The target was a cupin domain-containing protein from Pseudomonadota.

Target sequence: MQEQIFREQLKAAGFTELVIVKREPHGVLERHCHPFEARALVLDGELTIHTDAGEQRYQQGDVFHLALNQPHSEIFGAQGVRYLVGRKPVIL

Starting nanobody (VHH), numbered sequentially along the chain: QLQLVESGGGLVQAGGSLRLSCTASGSSSVMGWFRQGPGKEREFVAVISMGDGSAYYVDSVKGRFTISRDNAKNTLYLQMNSLKSEDTAVYYCAAEDADTRGLMYWGKGTRVTVSS

Here is the predicted structure of the unmutated complex.
């Protein structure tokens, strides 16, 4: 199963916090960063992530990766987005 | 919205010390310090869990800088020792938004100038 395999991969790679995040239709998160590394599998809907390298669109089945402290912004699709995210914090 | 106000910046000689403060209008679970040197991008300095006090530092400041907090005062500190000219920057306080888990609240910054 794609989600279960992804969960196992996250645990093996040291991502200790696994959560499902749901974001509202047409939502926007302005430029920010996280004090953790993130790796996520899109479960349904879509989002667009803007980084200094450009923008990337993600939809169901896609995986995205944000490095520790990487600046980015996010735009959620017309149906919102739901994703399973693993977080690898630098502080416990 | 959470408001952050930095203070404690100034002019200091190399090898000297300075203590920065950041007062928050409310609580946050994670806070940190970033800095922007002349002609550079804003860069990470240190982050702390406001709950248990666990901290993480960029390598260039390890052993010289100490991040700490006082939850009774909603205040974040950065003790800066053994200052170098490369530490010259505007220092920004940042706080985590609980919903997004992003560092989305920022102060206006406090200027630190390290002279020889």
């Amino acid at each position: 199963m794609q989600e279960q395999i992804f969960r196992e991969q996250l645990k093996a790679a040291g991502f200790t916090e696994l959560v499902i995040v749901k974001r509202e239709p047409h939502g926007v998160l302005e430029r920010h960063c996280h004090p953790f590394e993130a790796r996520a599998l899109v479960l349904d809907g879509e989002l667009t992530i803007h980084t200094d390298a450009g923008e990337q669109r993600y939809q169901q089945g896609d995986v995205f990766h944000l490095a520790l402290n990487q600046p980015h912004s996010e735009i959620f699709g017309a149906q919102g987005v739901r994703y399973l995210v693993g977080r690898k914090p630098v502080i416990l | 919205q959470l408001q952050l106000v930095e203070s404690g910046g100034g002019l200091v000689q190399a090898g000297g010390s300075l203590r920065l403060s950041c007062t928050a209008s409310g609580s946050s679970s994670v806070m940190g310090w970033f800095r922007q040197g002349p002609g550079k991008e804003r860069e990470f300095v240190a982050v702390i869990s406001m709950g248990d006090g666990s901290a993480y530092y960029v390598d260039s400041v390890k052993g010289r800088f100490t991040i700490s907090r006082d939850n009774a005062k909603n205040t974040l500190y950065l003790q800066m020792n053994s200052l170098k000219s490369e530490d010259t920057a505007v220092y920004y306080c940042a706080a985590e938004d609980a919903d997004t888990r992003g560092l989305m609240y920022w102060g206006k910054g406090t200027r630190v100038t390290v002279s020889s």

All structures, and all gains or losses in binding, were computed rather than measured.

## Variant 1

S49N and L103F together were predicted to boost binding. Binder Asn49 packed against target Ile91, which serine had only grazed. Phe103 kept leucine's backbone hydrogen bond with target Cys33 and its packing on Cys33 and Pro35, perhaps covering them better with its ring. Elsewhere, binder Val47 reached target Pro35, while binder Arg101 lost its backbone hydrogen bond to target His34. Neither mutation could be credited alone, and the variant became the parent.

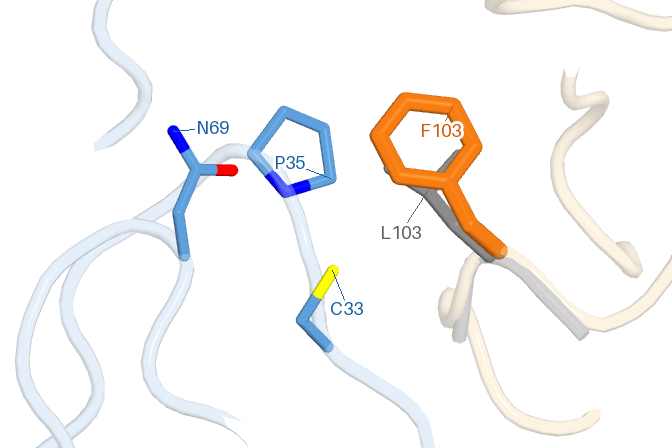
L103F near target Cys33, Pro35 and Asn69, with the old side chain gray, the new one orange and target residues blue. Throughout, dashed lines are the polar contacts of just the one model drawn; the text goes by what most predictions agree on, which may be fewer bonds.

## Variant 2

The combination of V47L, N49S and D52K was computed to be favorable. Binder Leu47 retained valine's contacts with target Pro35 and Ile91 and added Val90, suggesting that a longer aliphatic side chain suited this nonpolar patch. Restoring Ser49 gave up the close contact with Ile91, and binder Lys52, like the aspartate, only brushed target Leu92. The contributions were not separated, and all three mutations passed into the new parent.

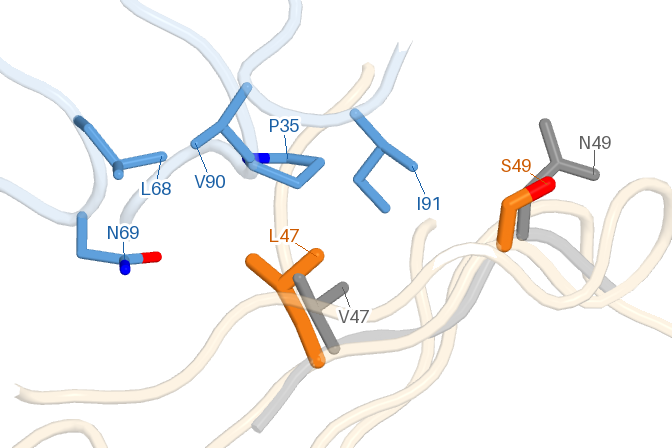
V47L and N49S beside target Pro35, Val90 and Ile91.

## Variant 3

Y56V with G102N was predicted to diminish binding sharply. In the parent, Tyr56 lay against target Leu68 and Val90, while Gly102 skimmed target His32, Cys33 and His34. The variant could not be placed reliably on the target. Valine may have been too short, asparagine too bulky, or both.

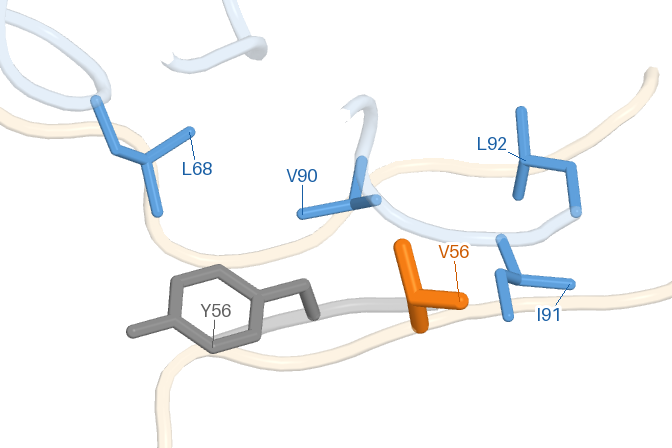
Y56V with target Leu68, Val90, Ile91 and Leu92.

## Variant 4

Pairing K52V with R101W was computed to be highly unfavorable. The parent's Lys52 had little contact with the target. Its Arg101, however, formed a salt bridge with target Glu17, made a backbone hydrogen bond to His34 again, and packed against Phe36 and the similarly charged Arg87. No dependable complex emerged, plausibly because tryptophan could not supply the salt bridge.

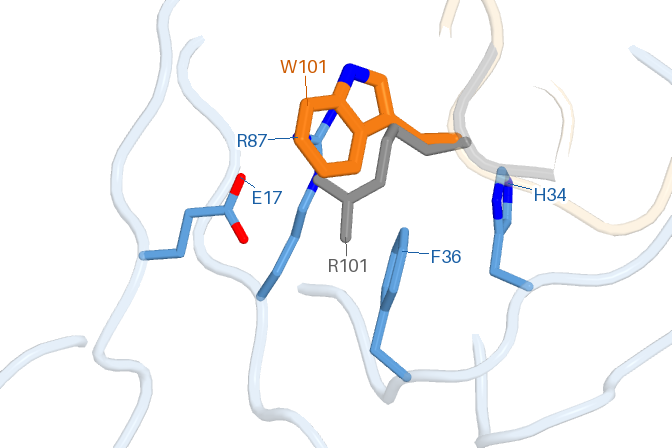
R101W overlaid on the parent's pose, near target Glu17, His34, Phe36 and Arg87.

## Variant 5

I48L and R101Q greatly diminished predicted binding. Binder Ile48 had been marginal to the interface at target Ile91, so the likelier cause was the shorter, neutral Gln101, which lacked a charge to pair with target Glu17. The binding geometry was too uncertain to confirm this.

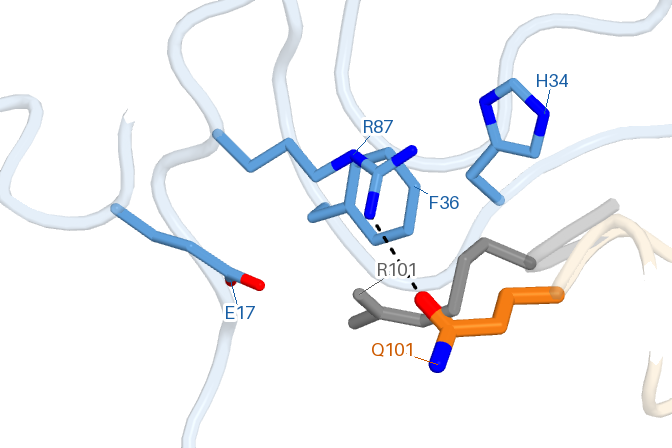
R101Q among target Glu17, His34, Phe36 and Arg87.

## Variant 6

For R101K with F103D, the computed effect was strongly unfavorable, and no reliable complex was obtained. Lysine preserved the charge that had faced target Glu17, but not arginine's flat guanidinium group. Aspartate put a charge where a ring had covered target Cys33 and Pro35. Either change could have been responsible.

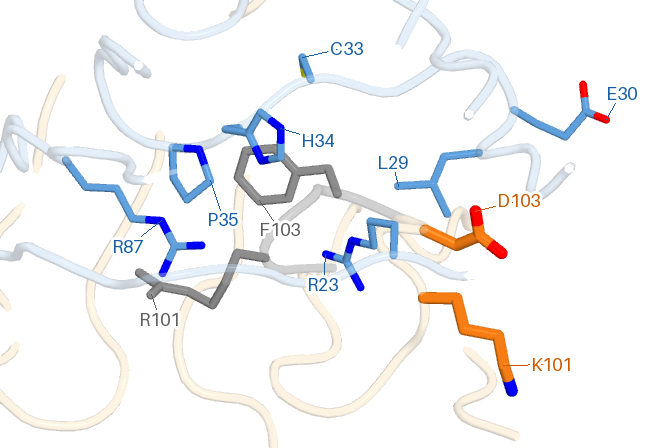
R101K and F103D superimposed on the parent's pose, with target Cys33, His34, Pro35 and Arg87.

## Variant 7

Together, I48V, S49V and G102D were predicted to diminish binding severely. The replaced binder residues had made only glancing contacts, Ile48 and Ser49 with target Ile91, and Gly102 with the target's His32–His34 loop. The new contacts could not be established, but aspartate may have crowded that loop.

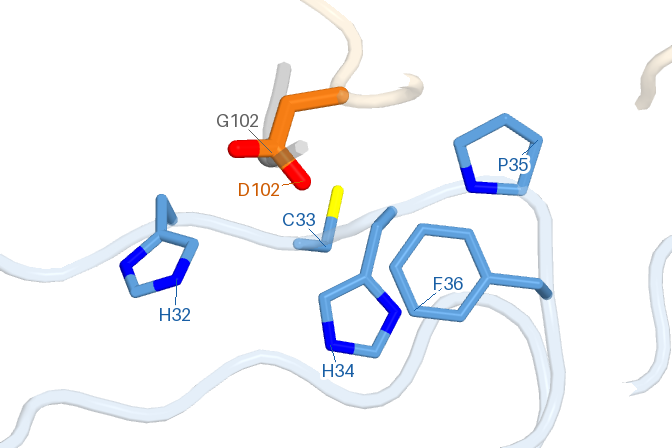
G102D alongside target His32 through Phe36.

## Variant 8

I48V, S54I and G102D were computed to be very unfavorable as a set, leaving the binder's placement uncertain. The parent's Ser54 had packed against target Ile91 and hydrogen-bonded to the backbone of Leu92. An isoleucine side chain could not make that bond, which may have compounded any crowding by binder Asp102.

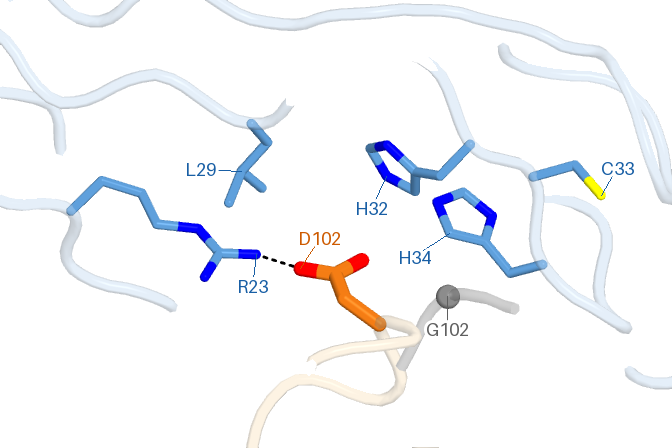
G102D near target Arg23, Leu29 and His32 through His34.

## Variant 9

V30Y was predicted to diminish binding. Binder Tyr30 rested on target Pro35 as valine had, so the larger ring gained no new partner, and binder Ser54 lost its packing against target Ile91. A compact side chain appeared sufficient here, although the contacts did not clearly explain the decline.

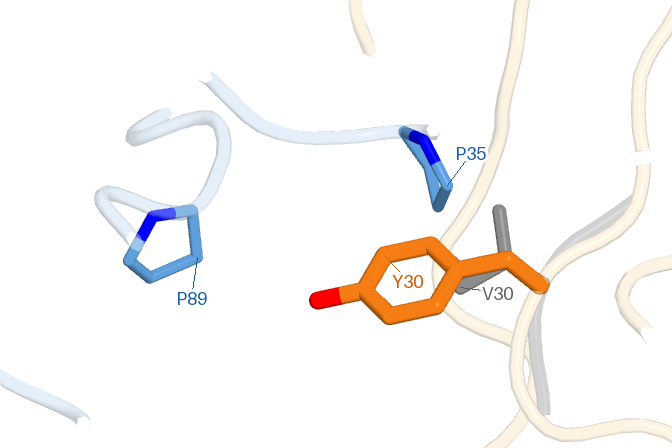
V30Y beside target Pro35 and Pro89.

## Variant 10

Combining S49N, F103L and M104R was computed to be unfavorable. Binder Asn49 only grazed target Ile91 and Leu92, Leu103 kept the contacts with target Cys33 and Pro35, and Arg104 replaced methionine against target His32. Binder Ser54 no longer packed on target Ile91. With the partners largely unchanged, the cost may have come from less nonpolar surface at position 103 or the new charge at 104.

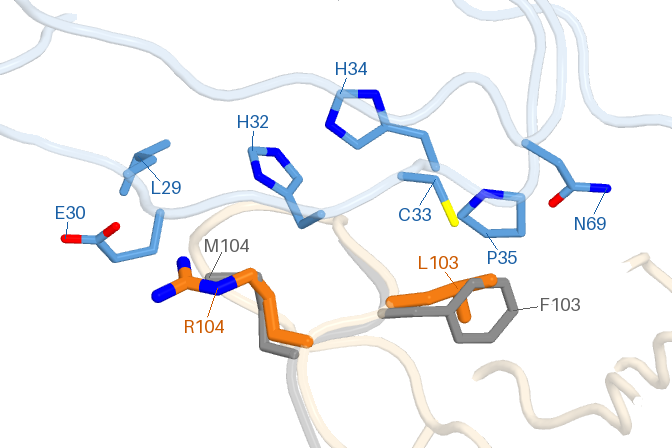
F103L and M104R with target His32, Cys33 and Pro35.

## Variant 11

G102Y alone was predicted to diminish binding drastically, and it yielded no trustworthy complex. Because the mutation was isolated, it showed that binder Gly102 mattered despite its faint contacts. Having no side chain probably let the binder's loop approach target His32–His34, or adopt a backbone shape that other residues disfavor.

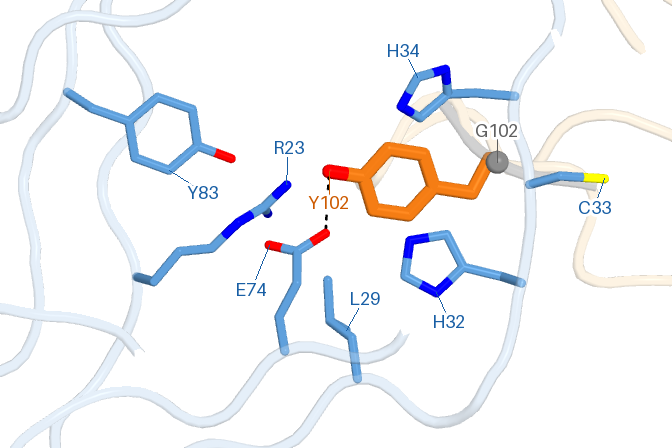
G102Y amid target Leu29, His32, His34, Glu74 and Tyr83.

## Variant 12

The computed effect of Y56I was highly unfavorable. Binder Tyr56 had spanned target Leu68 and Val90, whereas the isoleucine variant had no well-defined binding mode. Hydrophobicity alone seemed insufficient, perhaps because a short, branched side chain lacked the ring's reach and flat face.

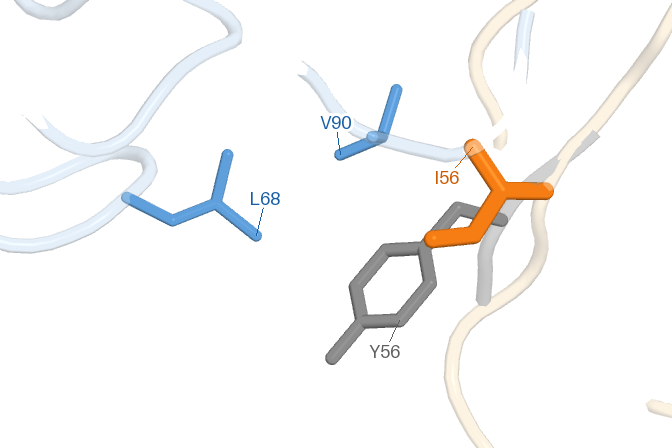
Y56I next to target Leu68 and Val90.

## Variant 13

Y56M was predicted to diminish binding greatly. Binder Met56 still reached target Leu68 and Val90, although binder Ser54 lost its packing on target Ile91. Taken with the valine and isoleucine variants, this suggested that tyrosine's aromatic shape or hydroxyl mattered beyond simple contact.

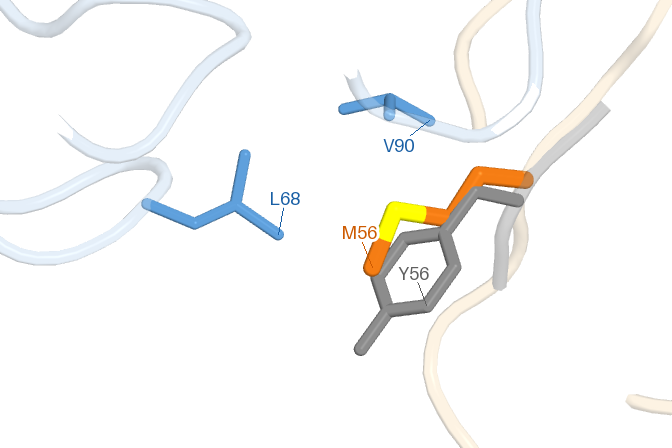
Y56M with target Leu68 and Val90.

## Variant 14

R101S plus G102K was computed to be strongly unfavorable. Serine removed the charge that had paired with target Glu17, and lysine added bulk where glycine had bordered target His32–His34. No credible complex resulted, so a positive charge one position along apparently could not substitute for the binder's arginine.

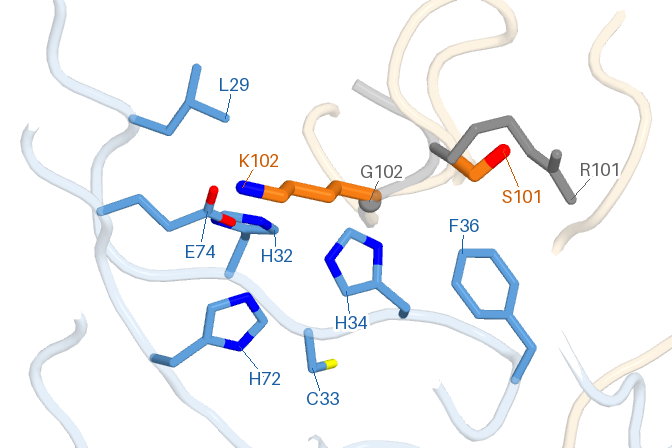
R101S and G102K laid onto the parent's pose, near target His32, His34, Phe36 and Glu74.

## Variant 15

With E96Y, predicted binding diminished steeply. Binder Glu96 had only light contact with target Pro35 and Phe36, and the variant could not be positioned with confidence. The contacts did not explain the loss, though tyrosine might have disturbed the binder's adjoining loop.

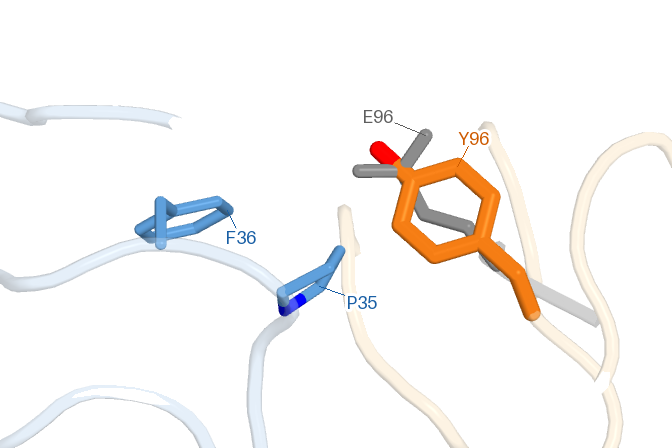
E96Y near target Pro35 and Phe36.

## Variant 16

L47Y, T100W and F103Y were jointly computed to be very unfavorable. Each enlarged a binder residue that was already in close contact: Leu47 with target Pro35, Val90 and Ile91, Thr100 with target Leu29, and Phe103 with target Cys33 and Pro35. Overpacking was plausible, but the modelled complex was unreliable and no single mutation could be blamed.

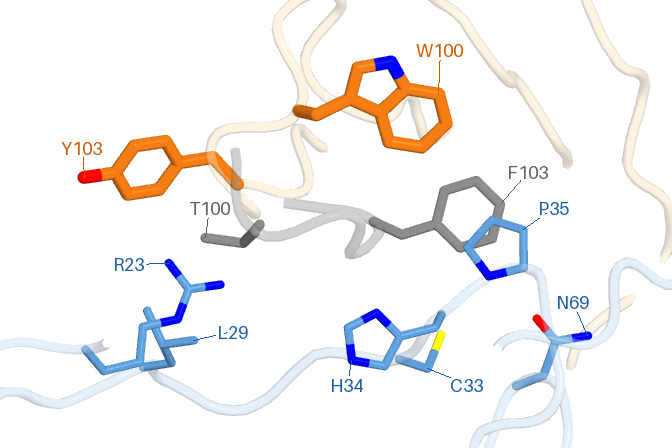
T100W and F103Y overlaid on the parent's pose, with target Leu29, Cys33 and Pro35.

## Variant 17

I48Y was predicted to boost binding. Binder Ile48 had brushed target Ile91, while Tyr48 made no persistent target contact. Binder Lys52 and Tyr56 gained packing on that isoleucine as Ser54 lost it, so the benefit was probably indirect, through a shift in the neighboring binder segment. The mutation was retained.

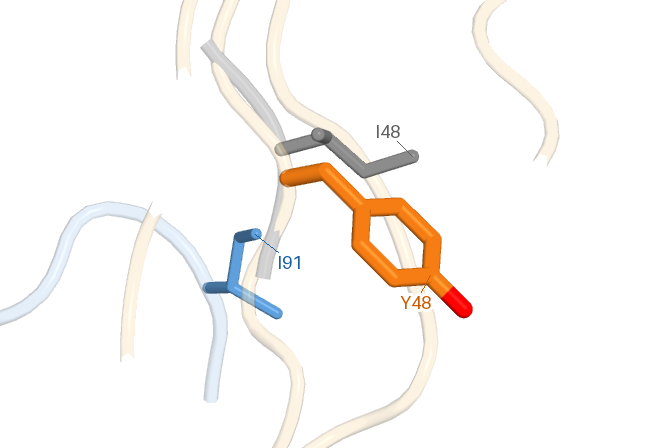
I48Y shown with target Ile91.

## Best design and target preferences

Variant 17 was the best overall, differing from the start by V47L, I48Y, D52K and L103F. Together these were predicted to boost binding greatly, with moderate confidence in the modelled interface.

Final sequence: QLQLVESGGGLVQAGGSLRLSCTASGSSSVMGWFRQGPGKEREFVALYSMGKGSAYYVDSVKGRFTISRDNAKNTLYLQMNSLKSEDTAVYYCAAEDADTRGFMYWGKGTRVTVSS

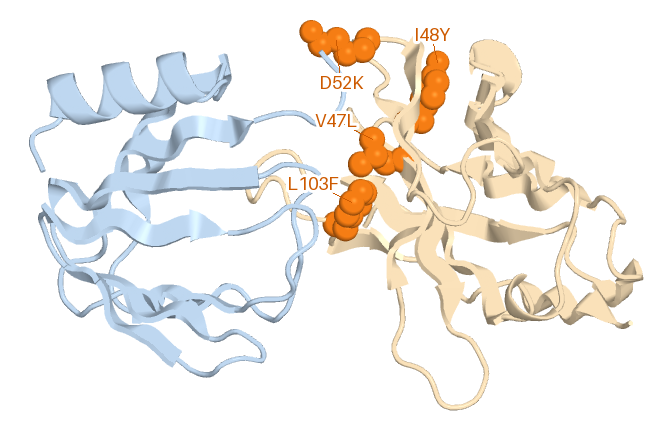
The whole final complex, with the target pale blue, the binder pale orange and side chains that differ from the start as orange spheres.

The predictions favored a binder loop fitted closely to target His32–Phe36. It carried Arg101 to pair with target Glu17, glycine at 102, a nonpolar Phe103 over target Cys33 and Pro35, and Met104 against target His32. Binder Thr100 met target Leu29, and binder Asp99, which was never varied, formed a salt bridge with target Arg23.

At the nonpolar patch around target Leu68, Val90 and Ile91, the predictions favored the binder's aromatic Tyr56 and medium-sized aliphatic Leu47, with Lys52 alongside and Tyr48 as likely indirect support. They argued against replacing binder Tyr56 or Gly102 and against tyrosine at binder positions 30 or 96. On the evidence of combined mutations only, they also disfavored replacing Arg101, placing an acidic residue at 103, or enlarging several already packed side chains at once.